The target is YcgL domain-containing protein ENK38_02810, from bacteria.

Target sequence: MHCAIYRCSKRPETYLYVAISDGEADFSRLPEALLASLGRREHVMDLELTPERTLARVERDEVVKALAEQGFFLQMPPPIPEI

Starting nanobody sequence: QVQLVESGGGSVQAGGSLRLSCAASGYTVSTNGIGWFRQAPGKEREGVAALFPFLGYTYYADSVKGRFTVSLDNAKNTVYLQMNSLKPEDTALYYCAASRSNTVSLNRVSGYAYWGQGTQVTVSA

Folding the sequences together gives this model.
């Protein structure tokens, strides 16, 4: 699973993960009202979510499921506890 | 410990209204989210609505849009599901569910970690 990670201008410390398709982040599966509530996106990095990858702040499997099922994963403050 | 307690279920004729409540403890709804789900006999649990107060964003499934409204009483840490224009097809066991904090899981069952015991809604023709 390949994704792009963004910071959101209206929601500091919120990170948006978006599935990458054909080398570009695919925003078509995100509700427009949700995107509007987050503000402008600032690209942080691209990430390959392989089975071996460990994420510092979130469970990899939760991210992969969300990307597959809804096309995005949105991390809100505070961080996910005890993962 | 996160605990969710649903109430307000009952029997009503088609066209009627009910309001469900979900009282949360150990979980601050205003900074996280609450989803409403339902499961009819012999069917899979399906998402009905979800409220994400921190984002000012509310999700509704197409089958209930315009008939159901979700709201929050911050002081009581309680979420309500107002169900209007009820149909026999709305008959189900209704659950509220909490995601792990700091994630947004629209109507996805897999995105919710904590579940109430459910409250029965029965709509007769």
């Amino acid at each position: 699973m390949h994704c792009a990670i963004y910071r959101c201008s209206k929601r500091p410390e919120t990170y948006l993960y978006v599935a990458i398709s054909d080398g570009e982040a695919d925003f078509s599966r995100l509700p427009e009202a949700l995107l509007a509530s987050l503000g402008r996106r600032e690209h942080v990095m691209d990430l390959e979510l392989t089975p071996e990858r460990t994420l510092a702040r979130v469970e990899r499997d939760e991210v992969v499921k969300a990307l597959a099922e809804q096309g995005f994963f949105l991390q809100m403050p505070p961080p996910i506890p005890e993962i | 410990q996160v605990q969710l307690v649903e109430s307000g279920g009952g029997s009503v004729q088609a066209g009627g209204s009910l309001r469900l409540s979900c009282a949360a403890s150990g979980y601050t709804v205003s900074t996280n989210g609450i989803g409403w789900f339902r499961q009819a006999p012999g069917k899979e649990r399906e998402g009905v609505a979800a409220l994400f107060p921190f984002l000012g964003y509310t999700y509704y499934a197409d089958s209930v849009k315009g008939r159901f409204t979700v709201s929050l009483d911050n002081a009581k840490n309680t979420v309500y599901l107002q169900m209007n224009s009820l149909k026999p097809e709305d008959t189900a066991l209704y659950y509220c569910a909490a995601s792990r904090s700091n994630t947004v899981s629209l109507n996805r069952v897999s995105g919710y970690a904590y579940w109430g015991q459910g409250t029965q809604v029965t709509v007769s023709a």

Nothing here has been measured: every structure and every effect on binding is a computed prediction.

Problem 1. Each round mutates the template, the best design so far, which is initially the starting nanobody. Binder S110, in the CDR3 loop, hydrogen-bonds to target E69. Would S110->R be worth keeping for binding?

Solution. Not especially; predicted binding barely changes, and the template stays. The arginine lies against target E69 and forms a salt bridge with it, but binder R108 loses its hydrogen bond to target Q70. Gain and loss may cancel.

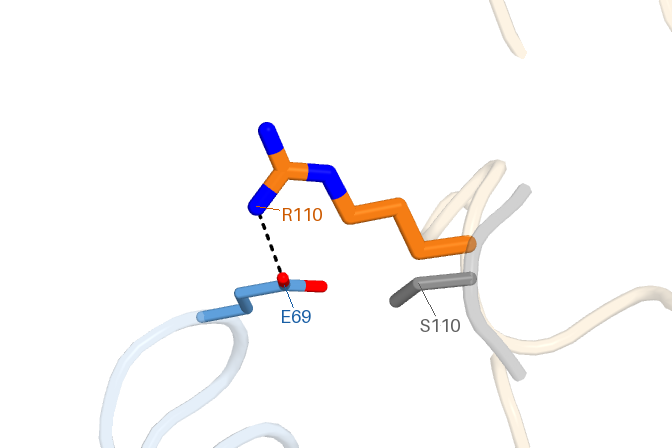
S110->R beside target E69, with the old side chain gray, the new one orange and target residues blue. These views use one predicted model apiece and draw its polar contacts as dashes; a bond that most other predictions lack is treated as absent in the text.

Problem 2. Binder S105, in CDR3, only grazes target Q70. How would you describe the impact of S105->D on binding?

Solution. Positive, by prediction, and D105 enters the template. The aspartate still only grazes target Q70, but that residue now hydrogen-bonds to the backbone of binder L106 in place of binder R108. The benefit may therefore come indirectly, from how the loop settles.

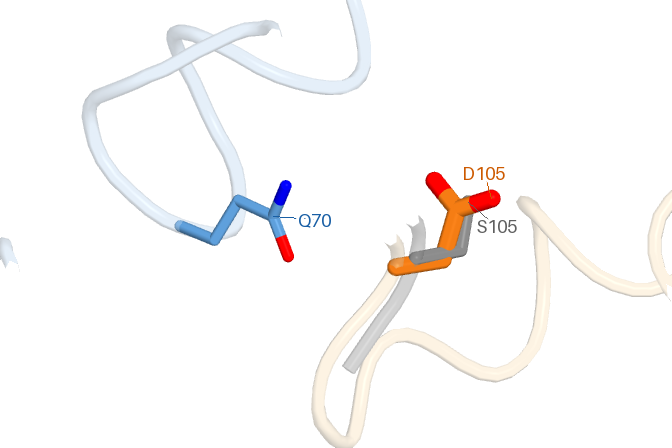
S105->D beside target Q70.

Problem 3. Binder N102, in CDR3, rests on target M76, pairs with it backbone to backbone, and hydrogen-bonds to the backbone of target P77. Does N102->R help or harm binding?

Solution. It is predicted to help, and R102 is carried forward. Arginine keeps the contacts with target M76 and gives up the bond to P77, so the contacts do not explain the gain.

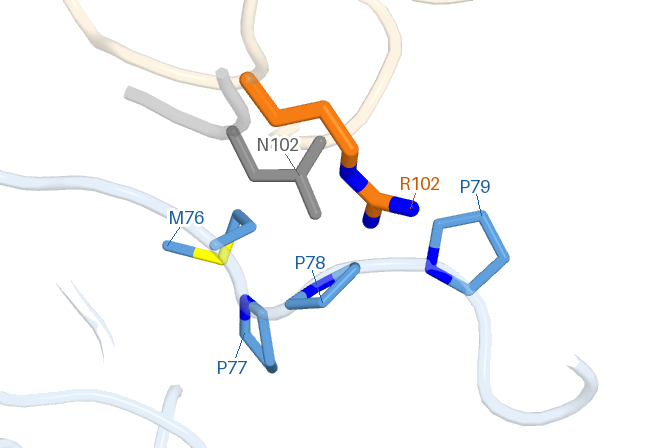
N102->R with target M76, P77, P78 and P79.

Problem 4. In the binder's CDR3, V104 nestles among target L34, F72 and L74, its backbone bonded to Q70 and L74. Binder R108 forms salt bridges with target E62 and E69 and lies along A66, E69 and Q70. Does V104->F + R108->S leave binding unchanged?

Solution. No, predicted binding falls sharply, and the template stays. The binder can no longer be placed reliably on the target. Phenylalanine may crowd the valine's hydrophobic site, and serine cannot form salt bridges, but this round cannot apportion the blame.

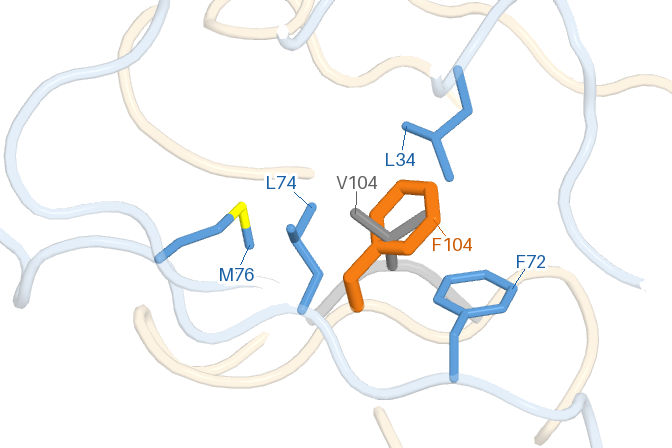
V104->F with target L34, F72, L74 and M76.

Problem 5. Binder T103, in CDR3, sits against target F73 and Q75. Is binding lower or higher after T103->I?

Solution. Lower, as modelled, so threonine stays. Isoleucine touches the same residues and binder R102 picks up target P78, but binder V104 loses target L34. The bulkier side chain may shift its neighbor's seating.

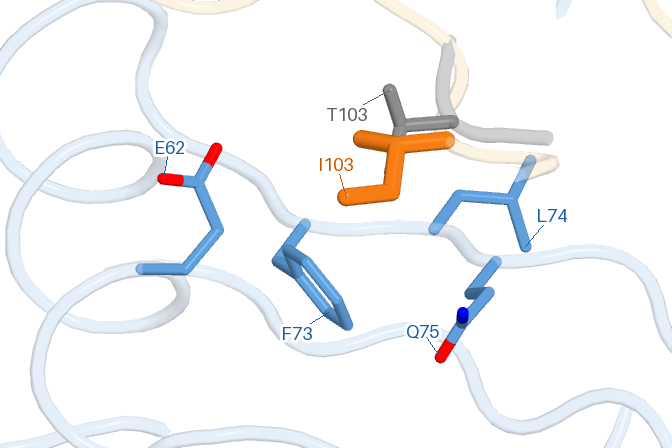
T103->I with target E62, F73, L74 and Q75.

Problem 6. Binder T103 still touches target F73 and Q75. Does T103->S, which removes a methyl group, tend to improve or spoil binding?

Solution. It tends to spoil predicted binding, and the template is unchanged. Serine keeps target Q75 but loses F73. Binder V104 again loses target L34, and binder D105 comes near the like-charged target E62. In this template, threonine's size probably helps position the loop.

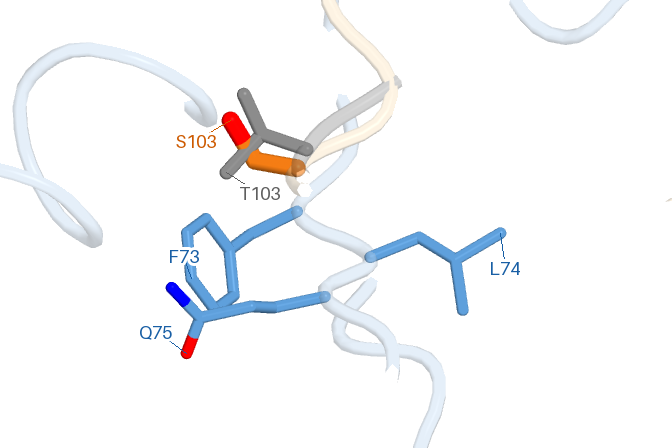
T103->S with target F73, L74 and Q75.

Problem 7. Binder R108 pairs with the acidic target residues E62 and E69 and also touches A66 and Q70. Would R108->K be worth keeping for binding?

Solution. No, predicted binding declines steeply, and arginine stays. No reliable bound arrangement emerges, although the charge is preserved. Arginine's broad, flat guanidinium group probably spans the glutamates in a way that lysine's compact amine cannot.

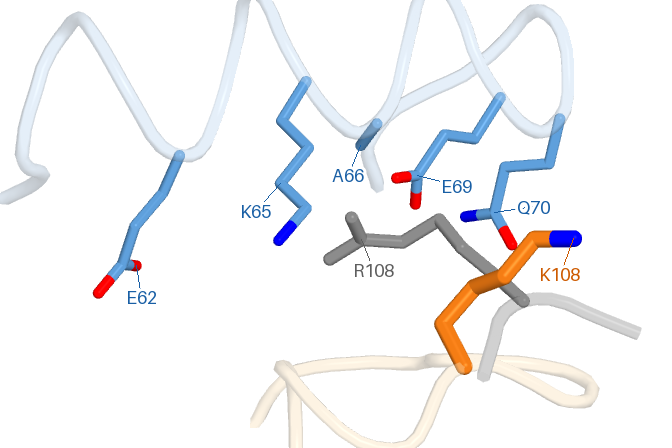
R108->K with target E62, K65, A66, E69 and Q70.

Problem 8. Binder R102 rests on target M76 and shares a backbone hydrogen bond with it. How would you describe the impact of R102->Y on binding?

Solution. Strongly negative in the prediction, so R102 remains. Tyrosine keeps those interactions and adds packing against target P78 and P79. The contacts do not account for the drop, and they show that touching more of the target need not help.

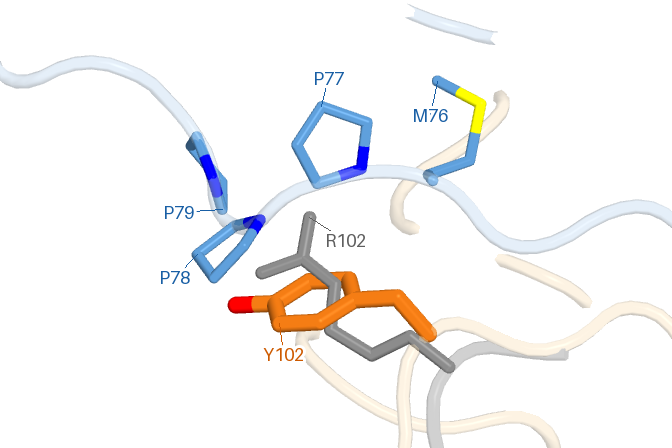
R102->Y with target M76, P77, P78 and P79.

Problem 9. Binder R102 and V104 pair their backbones with target M76 and L74 respectively, and the valine sits among target L34, F72 and L74. Does R102->W + V104->D help or harm binding?

Solution. It greatly harms predicted binding, and neither mutation is kept. The modelled complex is too uncertain to read contacts from. Burying a charge among hydrophobic residues is usually costly, and tryptophan may share tyrosine's difficulty at position 102, so either could be responsible.

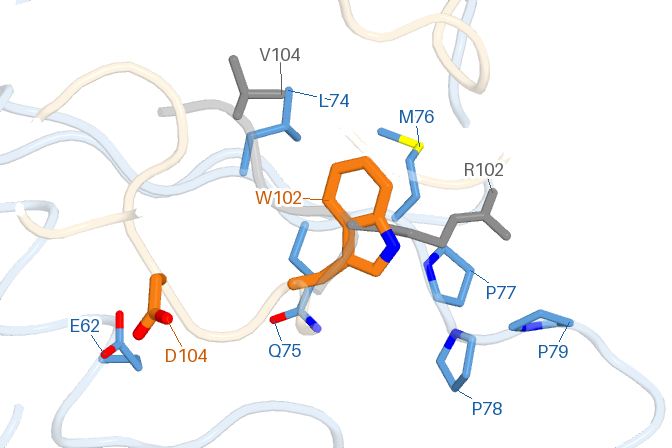
R102->W + V104->D laid onto the template's pose, with target E62 and L74 through P79.

Problem 10. In the binder's CDR2, F54 touches target M76 and Y59 touches target P31. In CDR3, R108 bridges target E62 and E69, and S110 hydrogen-bonds to the latter. Does F54->D + Y59->S + R108->K + S110->R leave binding unchanged?

Solution. No, computed binding goes far down, and the template stands. There is no dependable placement of the binder. R108->K alone has a similar effect and may suffice here, while the cost of removing the aromatic rings cannot be separated out.

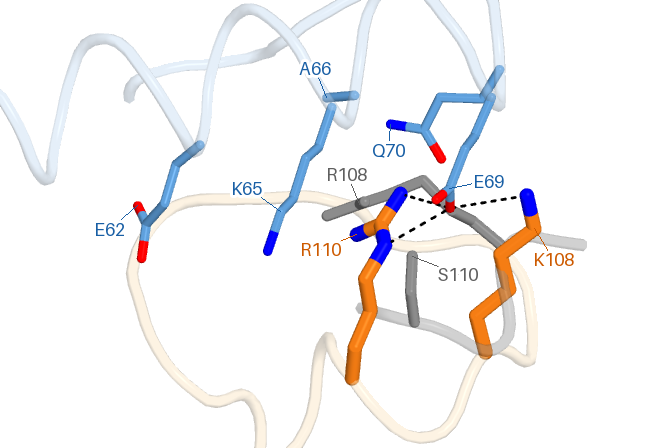
R108->K + S110->R with target E62, K65, A66, E69 and Q70.

Problem 11. Binder S30, in CDR1, makes no lasting contact with the target, while Y57, in CDR2, lies on target A33 and L34. Is binding lower or higher after S30->R + Y57->F?

Solution. Higher, by prediction, and both mutations join the template. R30 also makes no lasting contact, while F57 covers target P31 as well as A33 and L34. Binder S101 gains hydrogen bonds to target Q75, though binder V104 loses target L34 and F72. Dropping the hydroxyl may suit the ring's nonpolar surroundings, but neither mutation is tested alone.

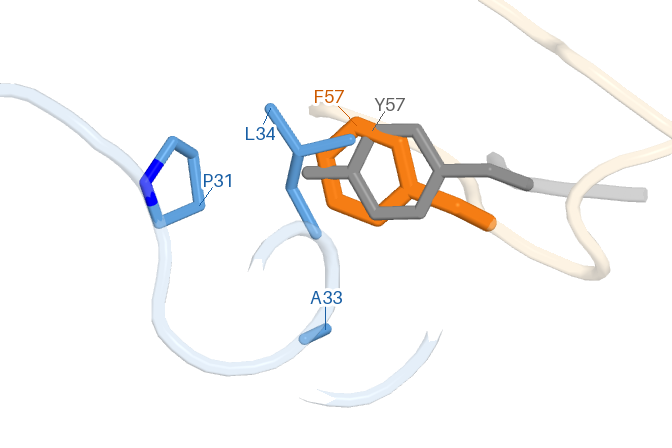
Y57->F with target P31, A33 and L34.

Problem 12. Binder N32 in CDR1 and S99 in CDR3 have no steady partners on the target. Binder S101 hydrogen-bonds to target Q75, and binder T103 touches target F73 and Q75. Does N32->Y + S99->P + S101->T + T103->S tend to improve or spoil binding?

Solution. It tends to improve predicted binding, and all four are carried forward. Binder Y32 and T31 now meet target P79, which binder R102 releases. T101 both bonds to and rests on target Q75, S103 touches only that glutamine, and binder V104 regains target L34 and F72. P99 has no steady contact but may stiffen the loop.

Aromatic rings often stack well on proline, making Y32 a plausible contributor. T103->S is unfavorable alone in round 6, so the other changes either outweigh its cost or alter its setting.

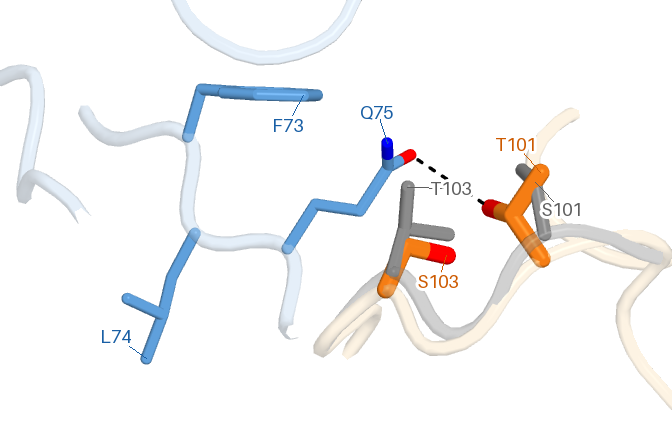
S101->T + T103->S with target F73, L74 and Q75.

Problem 13. Binder G56 in CDR2, and P99 and V109 in CDR3, lack steady target contacts, whereas R108 holds target E62 and E69. Would G56->D + P99->L + R108->N + V109->P be worth keeping for binding?

Solution. No, predicted binding declines, and the template stays. N108 touches and hydrogen-bonds to target E69, but the salt bridges vanish, and binder T101 loses target Q75. D56 brushes target R11 and S37, L99 brushes target M76, and P109 finds no partner. Gains elsewhere, including a bond from the binder's L55 backbone to target R11, apparently fail to compensate. The complex is still modelled, however, so it can form without R108 in some settings.

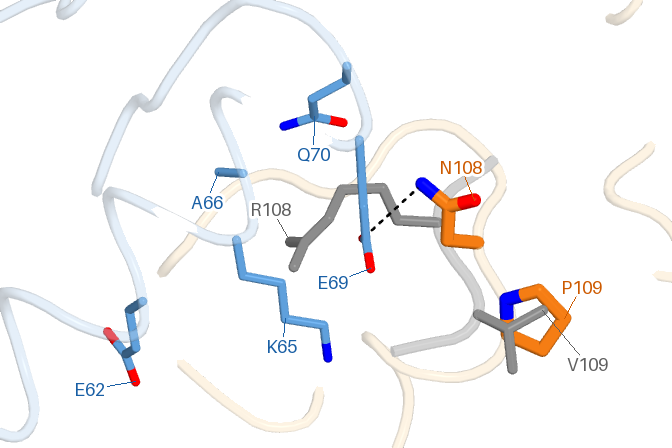
R108->N + V109->P with target E62, K65, A66, E69 and Q70.

Problem 14. Binder S103 rests against target Q75. How would you describe the impact of S103->R on binding?

Solution. Negative, as computed, so serine stays. Arginine leaves target Q75 for F73 and a salt bridge with E62, and binder D105 gains a hydrogen bond to target Q70. These contacts look favorable and leave the loss unexplained, though R103 might compete with binder R108 for the same glutamate.

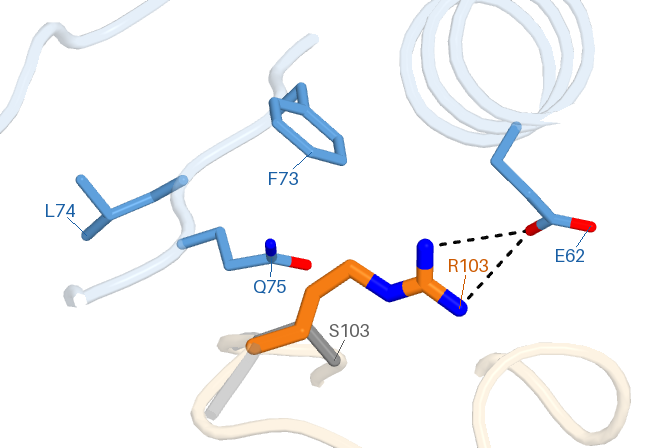
S103->R with target E62, F73, L74 and Q75.

Problem 15. Binder Y32 touches target P79, and L55, in CDR2, touches target R11. Binder D105 grazes target Q70, and binder S110 bonds to target E69. Does Y32->R + L55->V + D105->G + S110->V help or harm binding?

Solution. It is predicted to harm binding severely, and nothing is kept. No trustworthy complex emerges. Lost packing, a loop loosened by glycine and the missing hydroxyl at position 110 could each contribute.

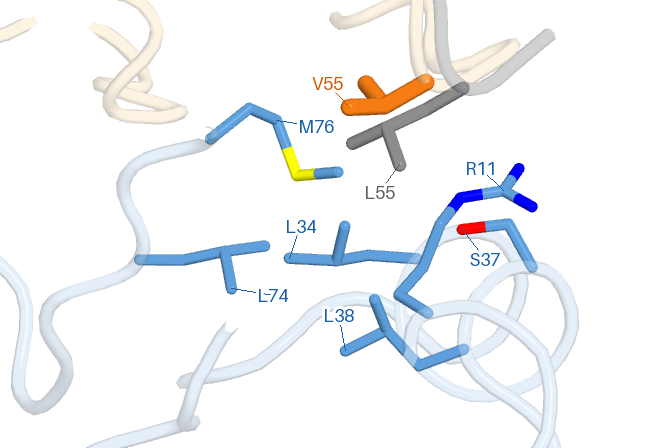
L55->V laid onto the template's pose, with target R11, L34, S37, L38, L74 and M76.

Problem 16. Binder F57 covers target P31, A33 and L34, and binder R102 runs along target M76 to P78. Binder V104 sits among target L34, F72 and L74, and binder S110 bonds to target E69. Does F57->W + R102->Y + V104->W + S110->Y leave binding unchanged?

Solution. No, predicted binding drops greatly, and the template stays. The binder's placement is too uncertain to interpret. R102->Y is already very costly alone, and tryptophan may overfill the valine's site.

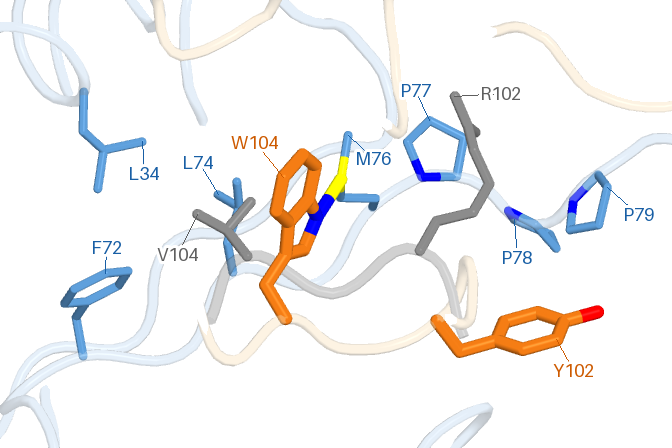
R102->Y + V104->W with target L34, F72, L74 and M76 through P79.

The best design is the template from round 12, predicted to be far better than the start and modelled with a confident interface. It carries S30->R + N32->Y + Y57->F + S99->P + S101->T + N102->R + T103->S + S105->D.

Final sequence: QVQLVESGGGSVQAGGSLRLSCAASGYTVRTYGIGWFRQAPGKEREGVAALFPFLGFTYYADSVKGRFTVSLDNAKNTVYLQMNSLKPEDTALYYCAAPRTRSVDLNRVSGYAYWGQGTQVTVSA

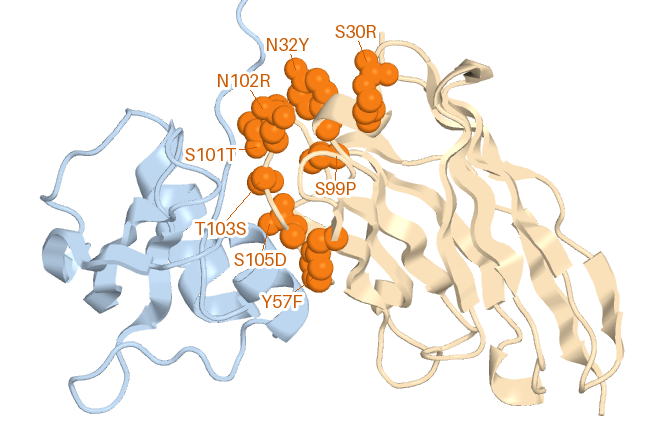
The whole final complex, with the target pale blue, the binder pale orange and side chains that differ from the start as orange spheres.

The predictions favor a binder whose CDR3 pairs its backbone with target M76 and L74 through positions 102 and 104. They prefer arginine at 102, a small hydroxyl-bearing residue at 103 and aspartate at 105. Hydrophobic V104 and L106 cover the target patch of P31, L34, F72 and L74, while arginine at 108 spans target E62 and E69. Around this core, the favored design sets F57 on target P31, A33 and L34, Y32 on target P79 and T101 on target Q75, although these are supported only in combination with other mutations.

The predictions disfavor lysine at binder position 108, tyrosine at 102, and isoleucine or arginine at 103. Bulky or charged residues at 104 also look risky, on evidence from combined mutations alone. Neither a conserved charge nor an added contact is enough to assure better predicted binding.